# Minibinder variants against an Asticcacaulis taihuensis phospholipid-binding protein

The target was a PBP-family phospholipid-binding protein from Asticcacaulis taihuensis.

Target sequence: MRFSLVIALMLSVCGPAAAKPFSVASPDIVNGAPAASMVLAQGYGLGCEGSNRAPVLTWSDVPAGTLSFLVTLYDKDAPTDVGFMHWVVANVPGNATGLSESELPSGALEPRTDMGRPGYVGICPPVGSTHAYLLTVKALNISHLPVDASTTPALAGFLAHEHVIGTATLRFNYGR

Starting binder sequence: GLEEMKELLKNPKIARLFEIFKKKMYGPDMPDEGEEQEEAQRKFYPLVKGITEEQLDKVLKFVEQ

Computed backbone of the complex, before any changes:
Amino acid sequence: MRFSLVIALMLSVCGPAAAKPFSVASPDIVNGAPAASMVLAQGYGLGCEGSNRAPVLTWSDVPAGTLSFLVTLYDKDAPTDVGFMHWVVANVPGNATGLSESELPSGALEPRTDMGRPGYVGICPPVGSTHAYLLTVKALNISHLPVDASTTPALAGFLAHEHVIGTATLRFNYGR
Amino acid sequence: GLEEMKELLKNPKIARLFEIFKKKMYGPDMPDEGEEQEEAQRKFYPLVKGITEEQLDKVLKFVEQ
Repeated sequence: MRFSLVIALMLSVCGPAAAKPFSVASPDIVNGAPAASMVLAQGYGLGCEGSNRAPVLTWSDVPAGTLSFLVTLYDKDAPTDVGFMHWVVANVPGNATGLSESELPSGALEPRTDMGRPGYVGICPPVGSTHAYLLTVKALNISHLPVDASTTPALAGFLAHEHVIGTATLRFNYGR
Repeated sequence: GLEEMKELLKNPKIARLFEIFKKKMYGPDMPDEGEEQEEAQRKFYPLVKGITEEQLDKVLKFVEQ
């Protein structure tokens, strides 16, 4: 009597790992709370007494094919028909992993905000209100947008729109 | 607002950019008159408010490619 032992070899098929989502974080936004440095400085007549400094950003899991980024800070609850764009940074190089506290990466520039000038405008909702803010990093499949310091936030977004291949958003609230 | 947008549209380059904007936002068959045209103008104005001639030329070159 020959006993044929058939060993069934179970091969584990390891499928492709799911891609991690494109994400953004800030050491200046901890547990949904923005640092005082991000608040509008004294002297604007709005009663805020912060430092008017842009947040430090880090992002990860950048989509393949990213050649540049568009970064924005948007107040969706501003009492306007269109919110308020506090910060726009364009033409951030596609190999960047964030924005530092000091200077922008080579090639990056700041278009106009809804304050009517380039550069970070600190958050300062009216006394007694809490606003929701969206800090957004758009990964673009183009290396350069034709923008400068005079470009409106709406125009920068329009020019980027067809080139967005990923979006990372960091949401926070601020009130006073 | 609307009067400033009407004055801007006298510029042939701004009018051309507006047609490109309408095509991308609303499609090729949007009417040239009425409430839809006025709404498109209201949405377009924030893009071009205070645009310089140099910026306008760069933008048109970019979007027409």

All structures and binding outcomes here were predicted, and nothing was measured.

## Ile51 to Val and Gln55 to Ile

Mutating the binder's Ile51 to Val and Gln55 to Ile gave a lower-ranking variant, so the starting design remained the parent sequence. Val51, in a loop, sat more firmly against the target's Leu155. In helix 4, Ile55 traded hydrogen bonds to the target's Thr151 and Pro146 backbone for packing against Pro146, Val147 and Asp148. The two effects could not be separated.

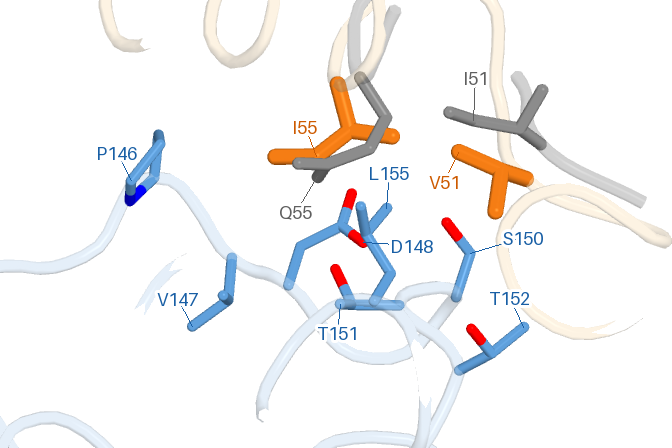
Gln55 to Ile and Ile51 to Val near the target's Pro146, Thr151 and Leu155, with old side chains gray, new ones orange and target residues blue. Only one of the repeated predictions is pictured each time, with dashes for its possible hydrogen bonds; the text counts only contacts that most of the models share.

## Phe21 to Tyr and Leu47 to Val

With Phe21 to Tyr and Leu47 to Val, the variant ranked higher and became the parent sequence. Tyr21, in helix 2, stayed against the target's Phe158. Val47, in helix 3, kept leucine's contacts with Ala154, Leu155 and Phe158, though not its backbone hydrogen bond to Thr152. The binder's Met25 now reached Phe158 and His161, and its Pro46 reached Ala154. The helices may have seated more closely, but neither mutation could be credited alone.

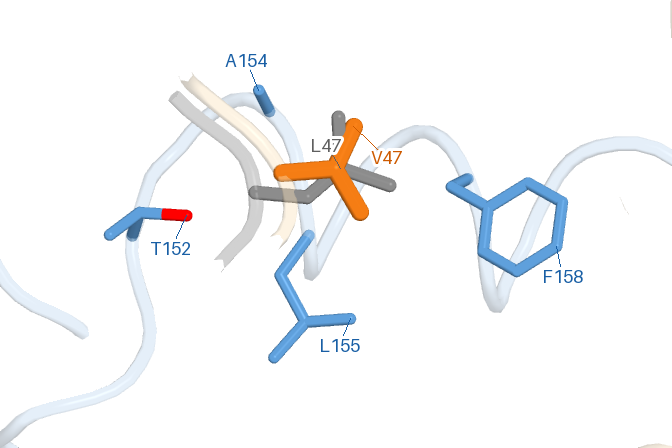
Leu47 to Val beside the target's Thr152, Ala154, Leu155 and Phe158.

## Val59 to Ala

Val59 to Ala left the ranking about level and was not kept. The shorter side chain in helix 4 only grazed the target's Leu155 and Leu159, which valine had covered. New contacts from the binder's Leu17 to Phe158 and Ile51 to Leu155 may have compensated.

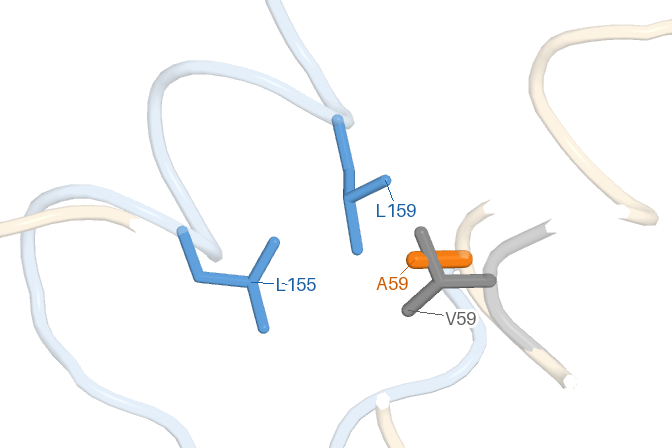
Val59 to Ala facing the target's Leu155 and Leu159.

## Phe62 to Val

The Phe62 to Val variant ranked far below the parent sequence. From helix 4, phenylalanine had spanned the target's Ile142, Pro146, Leu159 and His163, whereas valine reached only Pro146. It was probably too small to cover this mostly nonpolar patch.

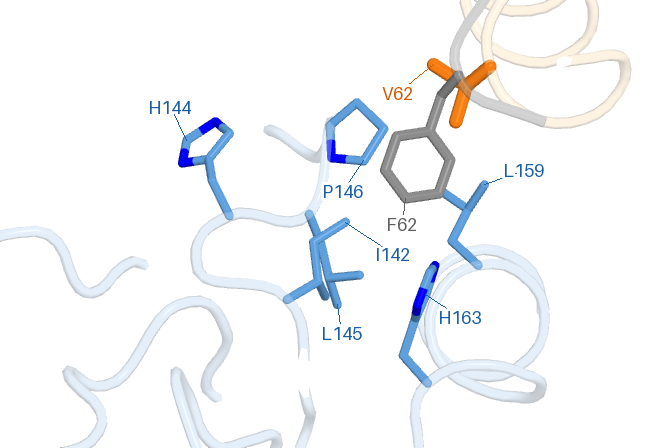
Phe62 to Val among the target's Ile142, Pro146, Leu159 and His163.

## Phe62 to Leu

Phe62 to Leu also ranked far lower. Though larger than valine, leucine likewise retained only the target's Pro146. Hydrophobicity alone seemed insufficient without the reach and flat face of the phenyl ring, and Phe62 stayed.

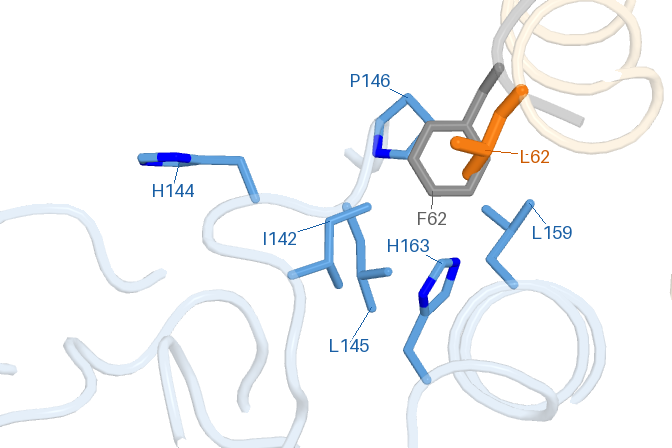
Phe62 to Leu with the target's Ile142, Pro146, Leu159 and His163.

## Val47 to Ile

Changing Val47 to Ile lowered the rank, so valine was retained. Isoleucine met the same target residues, Ala154, Leu155 and Phe158, but the binder's neighboring Pro46 lost its contact with Ala154. That contact had also been absent with leucine at 47, suggesting that extra bulk held helix 3 slightly away.

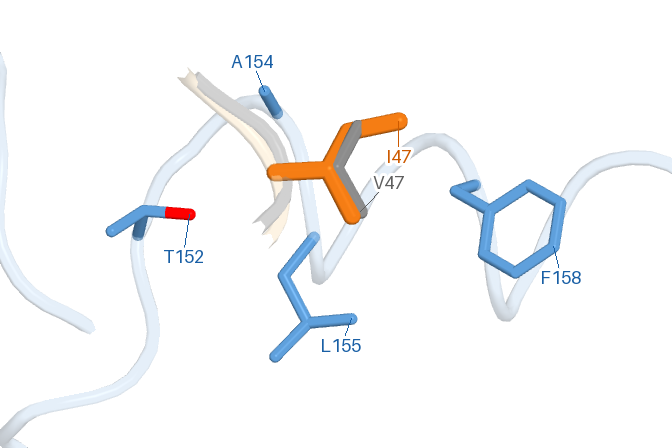
Val47 to Ile next to the target's Ala154, Leu155 and Phe158.

## Tyr21 to Leu

A much lower rank followed Tyr21 to Leu, which was discarded. Leucine still touched the target's Phe158, but the binder's Lys24 no longer lay against Phe158 and Glu162, and Met25 left His161. A new hydrogen bond from the binder's Gln55 to the Asp148 backbone did not offset this. The aromatic ring may have positioned this whole stretch of helix 2.

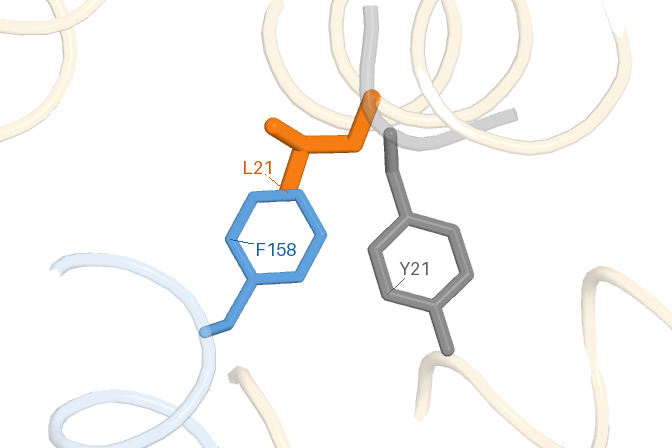
Tyr21 to Leu against the target's Phe158.

## Gln55 to Met

Gln55 to Met ranked higher and was carried forward. In the parent sequence, glutamine had been hydrogen bonding to the target's Asp148 and Ser150; methionine instead lay along Pro146, Val147 and Asp148. A flexible nonpolar chain may have suited this loop better than polar bonds that competed with water. Isoleucine had reached the same residues in a lower-ranking variant, so its branched shape, the accompanying Val51 or the earlier parent sequence may have mattered.

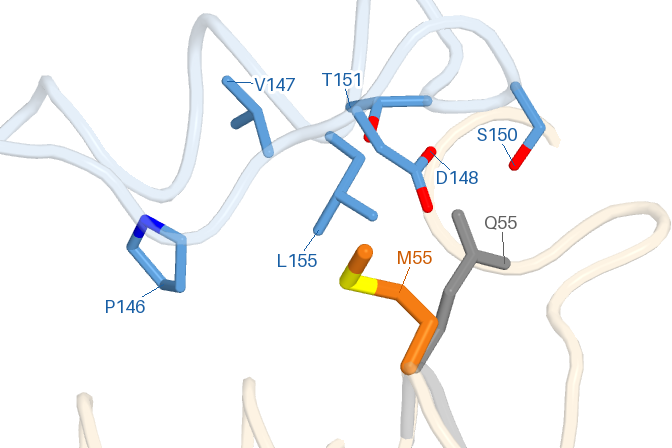
Gln55 to Met along the target's Pro146, Val147, Asp148 and Ser150.

## Leu17 to Gln

The variant carrying Leu17 to Gln ranked far lower and was dropped. Leucine, in helix 2, had only brushed the target's Phe158, yet with glutamine the binder could not be placed reliably. So slight a contact did not explain the loss; Leu17 may have supported the binder's own fold.

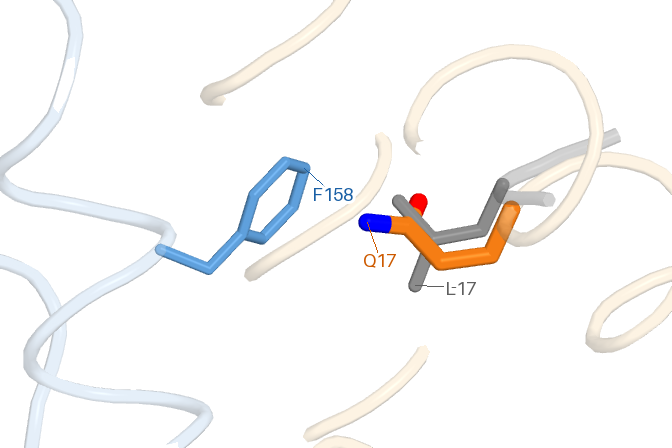
Leu17 to Gln near the target's Phe158.

## Lys49 to Glu

Lys49 to Glu ranked about the same as the parent sequence, which kept lysine. This loop residue had made a backbone hydrogen bond to the target's Arg112, and glutamate formed a salt bridge with it instead. Exposed charge pairs often gain little over hydration, which could explain the tie.

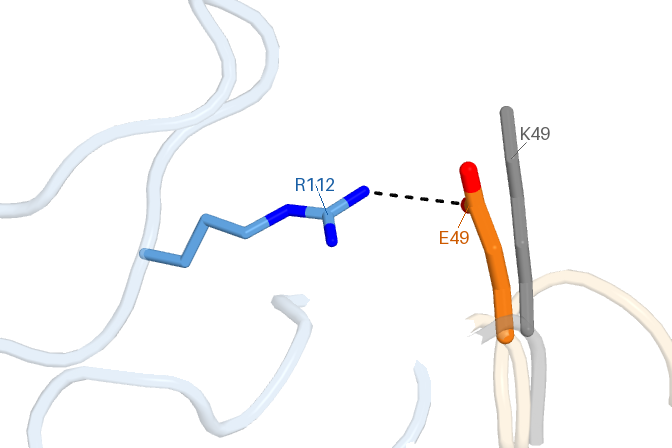
Lys49 to Glu beside the target's Arg112.

## Lys24 to Ile and Pro46 to Asp

Together, Lys24 to Ile and Pro46 to Asp ranked far lower, and neither was kept. No dependable binding arrangement emerged. Lys24 had rested against the target's Phe158 and formed a salt bridge with Glu162, which isoleucine could not do. Pro46 had touched Ala154 and made a backbone hydrogen bond to Thr152, and aspartate introduced a charge there. Either mutation could have been responsible.

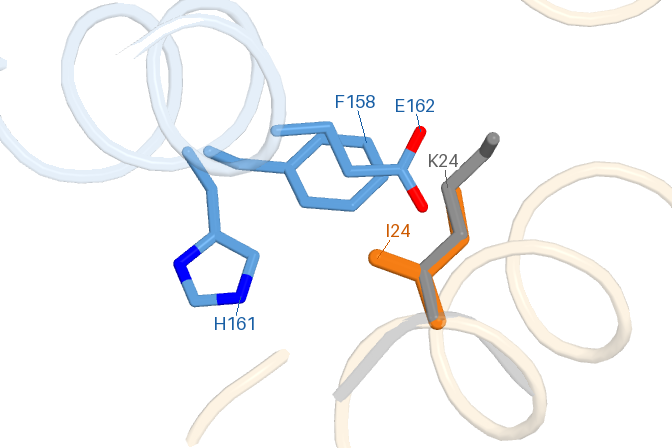
Lys24 to Ile near the target's Phe158, His161 and Glu162, with the variant laid onto the parent sequence's pose.

## Leu17 to Ser and Lys49 to Tyr

Pairing Leu17 to Ser with Lys49 to Tyr sent the rank far down, leaving the parent sequence unchanged. Ser17 made no consistent target contact, while Tyr49 lost the backbone hydrogen bond to the target's Arg112 and only skimmed Arg112 and Thr152. The result echoed the earlier polar replacement of Leu17, although tyrosine may have contributed.

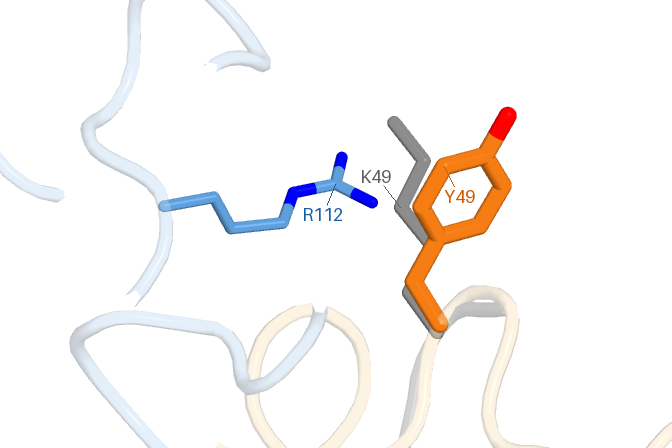
Lys49 to Tyr near the target's Arg112.

## Val59 to Tyr

Val59 to Tyr ranked far lower and was set aside. Tyrosine kept the target's Leu155 and Leu159, added Pro146 and hydrogen bonded to Thr151, and the binder's Lys58 also reached Pro146. However, the binder's Met55 lost Val147 and Asp148. Since alanine had been tolerated, the likely problem was a large ring crowding out its neighbor.

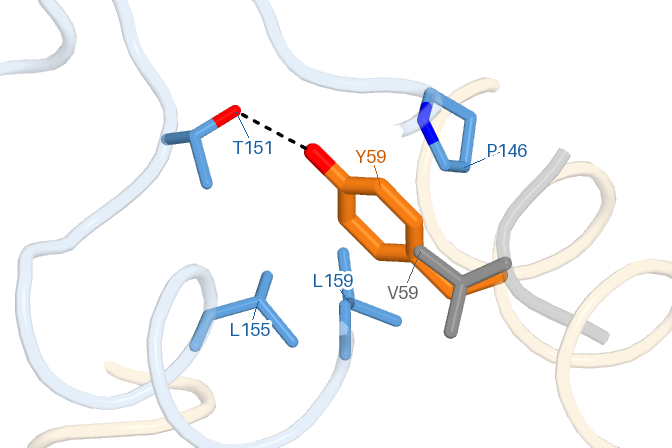
Val59 to Tyr amid the target's Pro146, Thr151, Leu155 and Leu159.

## Lys24 to Leu and Phe62 to His

The combination of Lys24 to Leu and Phe62 to His ranked much lower and was not adopted. Leu24 still touched the target's Phe158 and Glu162 but could form no salt bridge. His62 kept Pro146 and Leu159 while losing Ile142 and His163, and the binder's Pro46 left Ala154. The smaller, polar ring fitted the earlier pattern at 62, but its share of the loss was unknown.

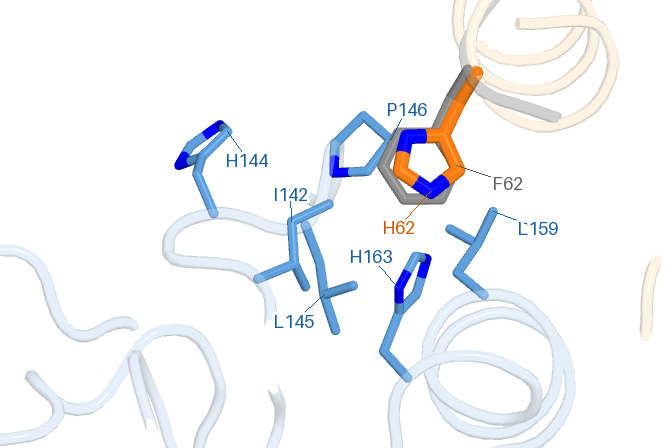
Phe62 to His with the target's Ile142, Pro146, Leu159 and His163.

## Pro46 to His

With Pro46 to His, the variant ranked higher and became the parent sequence. Histidine preserved the backbone hydrogen bond to the target's Thr152 and exchanged the Ala154 contact for one with Val82, on another loop. The binder's Lys49 settled against Thr152, while Val47 lost Phe158. The ring's longer reach may have helped by widening the interface.

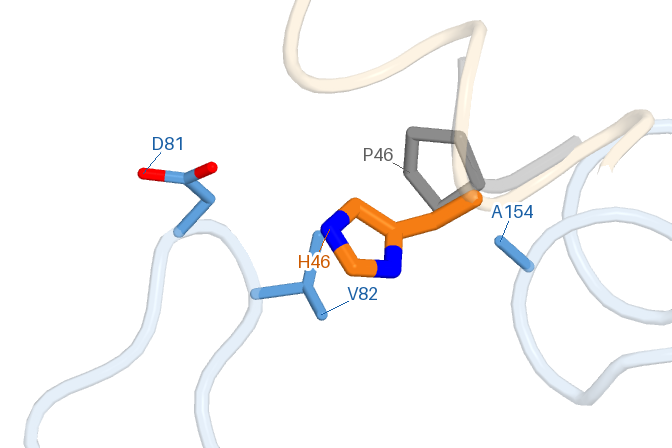
Pro46 to His near the target's Asp81, Val82 and Ala154.

## Tyr21 to Gln and Lys49 to Glu

Tyr21 to Gln with Lys49 to Glu ranked far lower, and both were discarded. Gln21 still touched the target's Phe158. Glu49 formed a salt bridge with Arg112, replacing lysine's backbone hydrogen bond and its Thr152 contact. Because Lys49 to Glu alone had been neutral in an earlier parent sequence, losing the aromatic ring at 21 was the likelier cause.

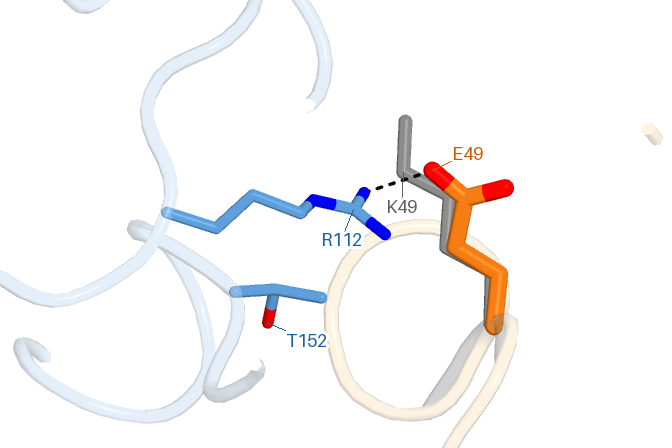
Lys49 to Glu beside the target's Arg112 and Thr152.

## The final design and what the target wants

The best design carried Phe21 to Tyr, Pro46 to His, Leu47 to Val and Gln55 to Met. It ranked far higher than the start, with a confidently predicted interface.

Final binder sequence: GLEEMKELLKNPKIARLFEIYKKKMYGPDMPDEGEEQEEAQRKFYHVVKGITEEMLDKVLKFVEQ

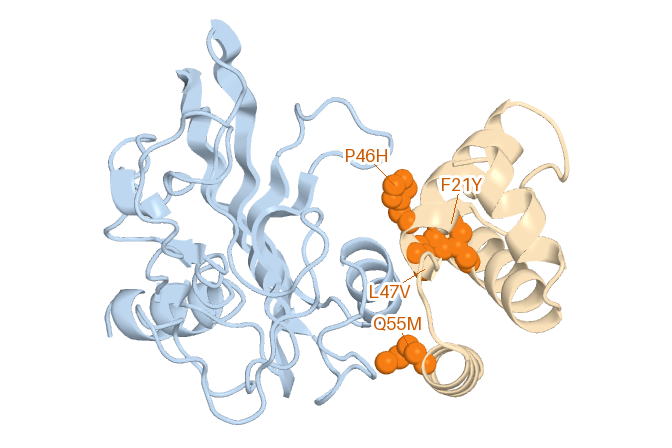
The final complex, with the target pale blue, the binder pale orange and side chains that differ from the start as orange spheres.

The predictions favored covering the target's nonpolar helical face, from Ala154 to Leu159, with well-fitted side chains. On the binder, that meant an aromatic ring at 21 against Phe158, supported by Met25 and Val63, and phenylalanine at 62 spanning Ile142, Pro146, Leu159 and His163. Positions 47 and 59 suited compact residues such as valine, close to Leu155.

Around the edges, the predictions favored methionine at 55 along the target's Val147 and Asp148, and histidine at 46 reaching Val82, with the binder's 46 and 47 backbone bonded to Thr152. Lys24, paired with the target's Glu162, appeared worth keeping, although it was never mutated alone. Position 49 accepted lysine or glutamate beside Arg112.

The changes to avoid, by these predictions, were smaller side chains at 62, nonaromatic ones at 21, added bulk at 47 or 59, and polar residues at 17, despite how little that position touched the target.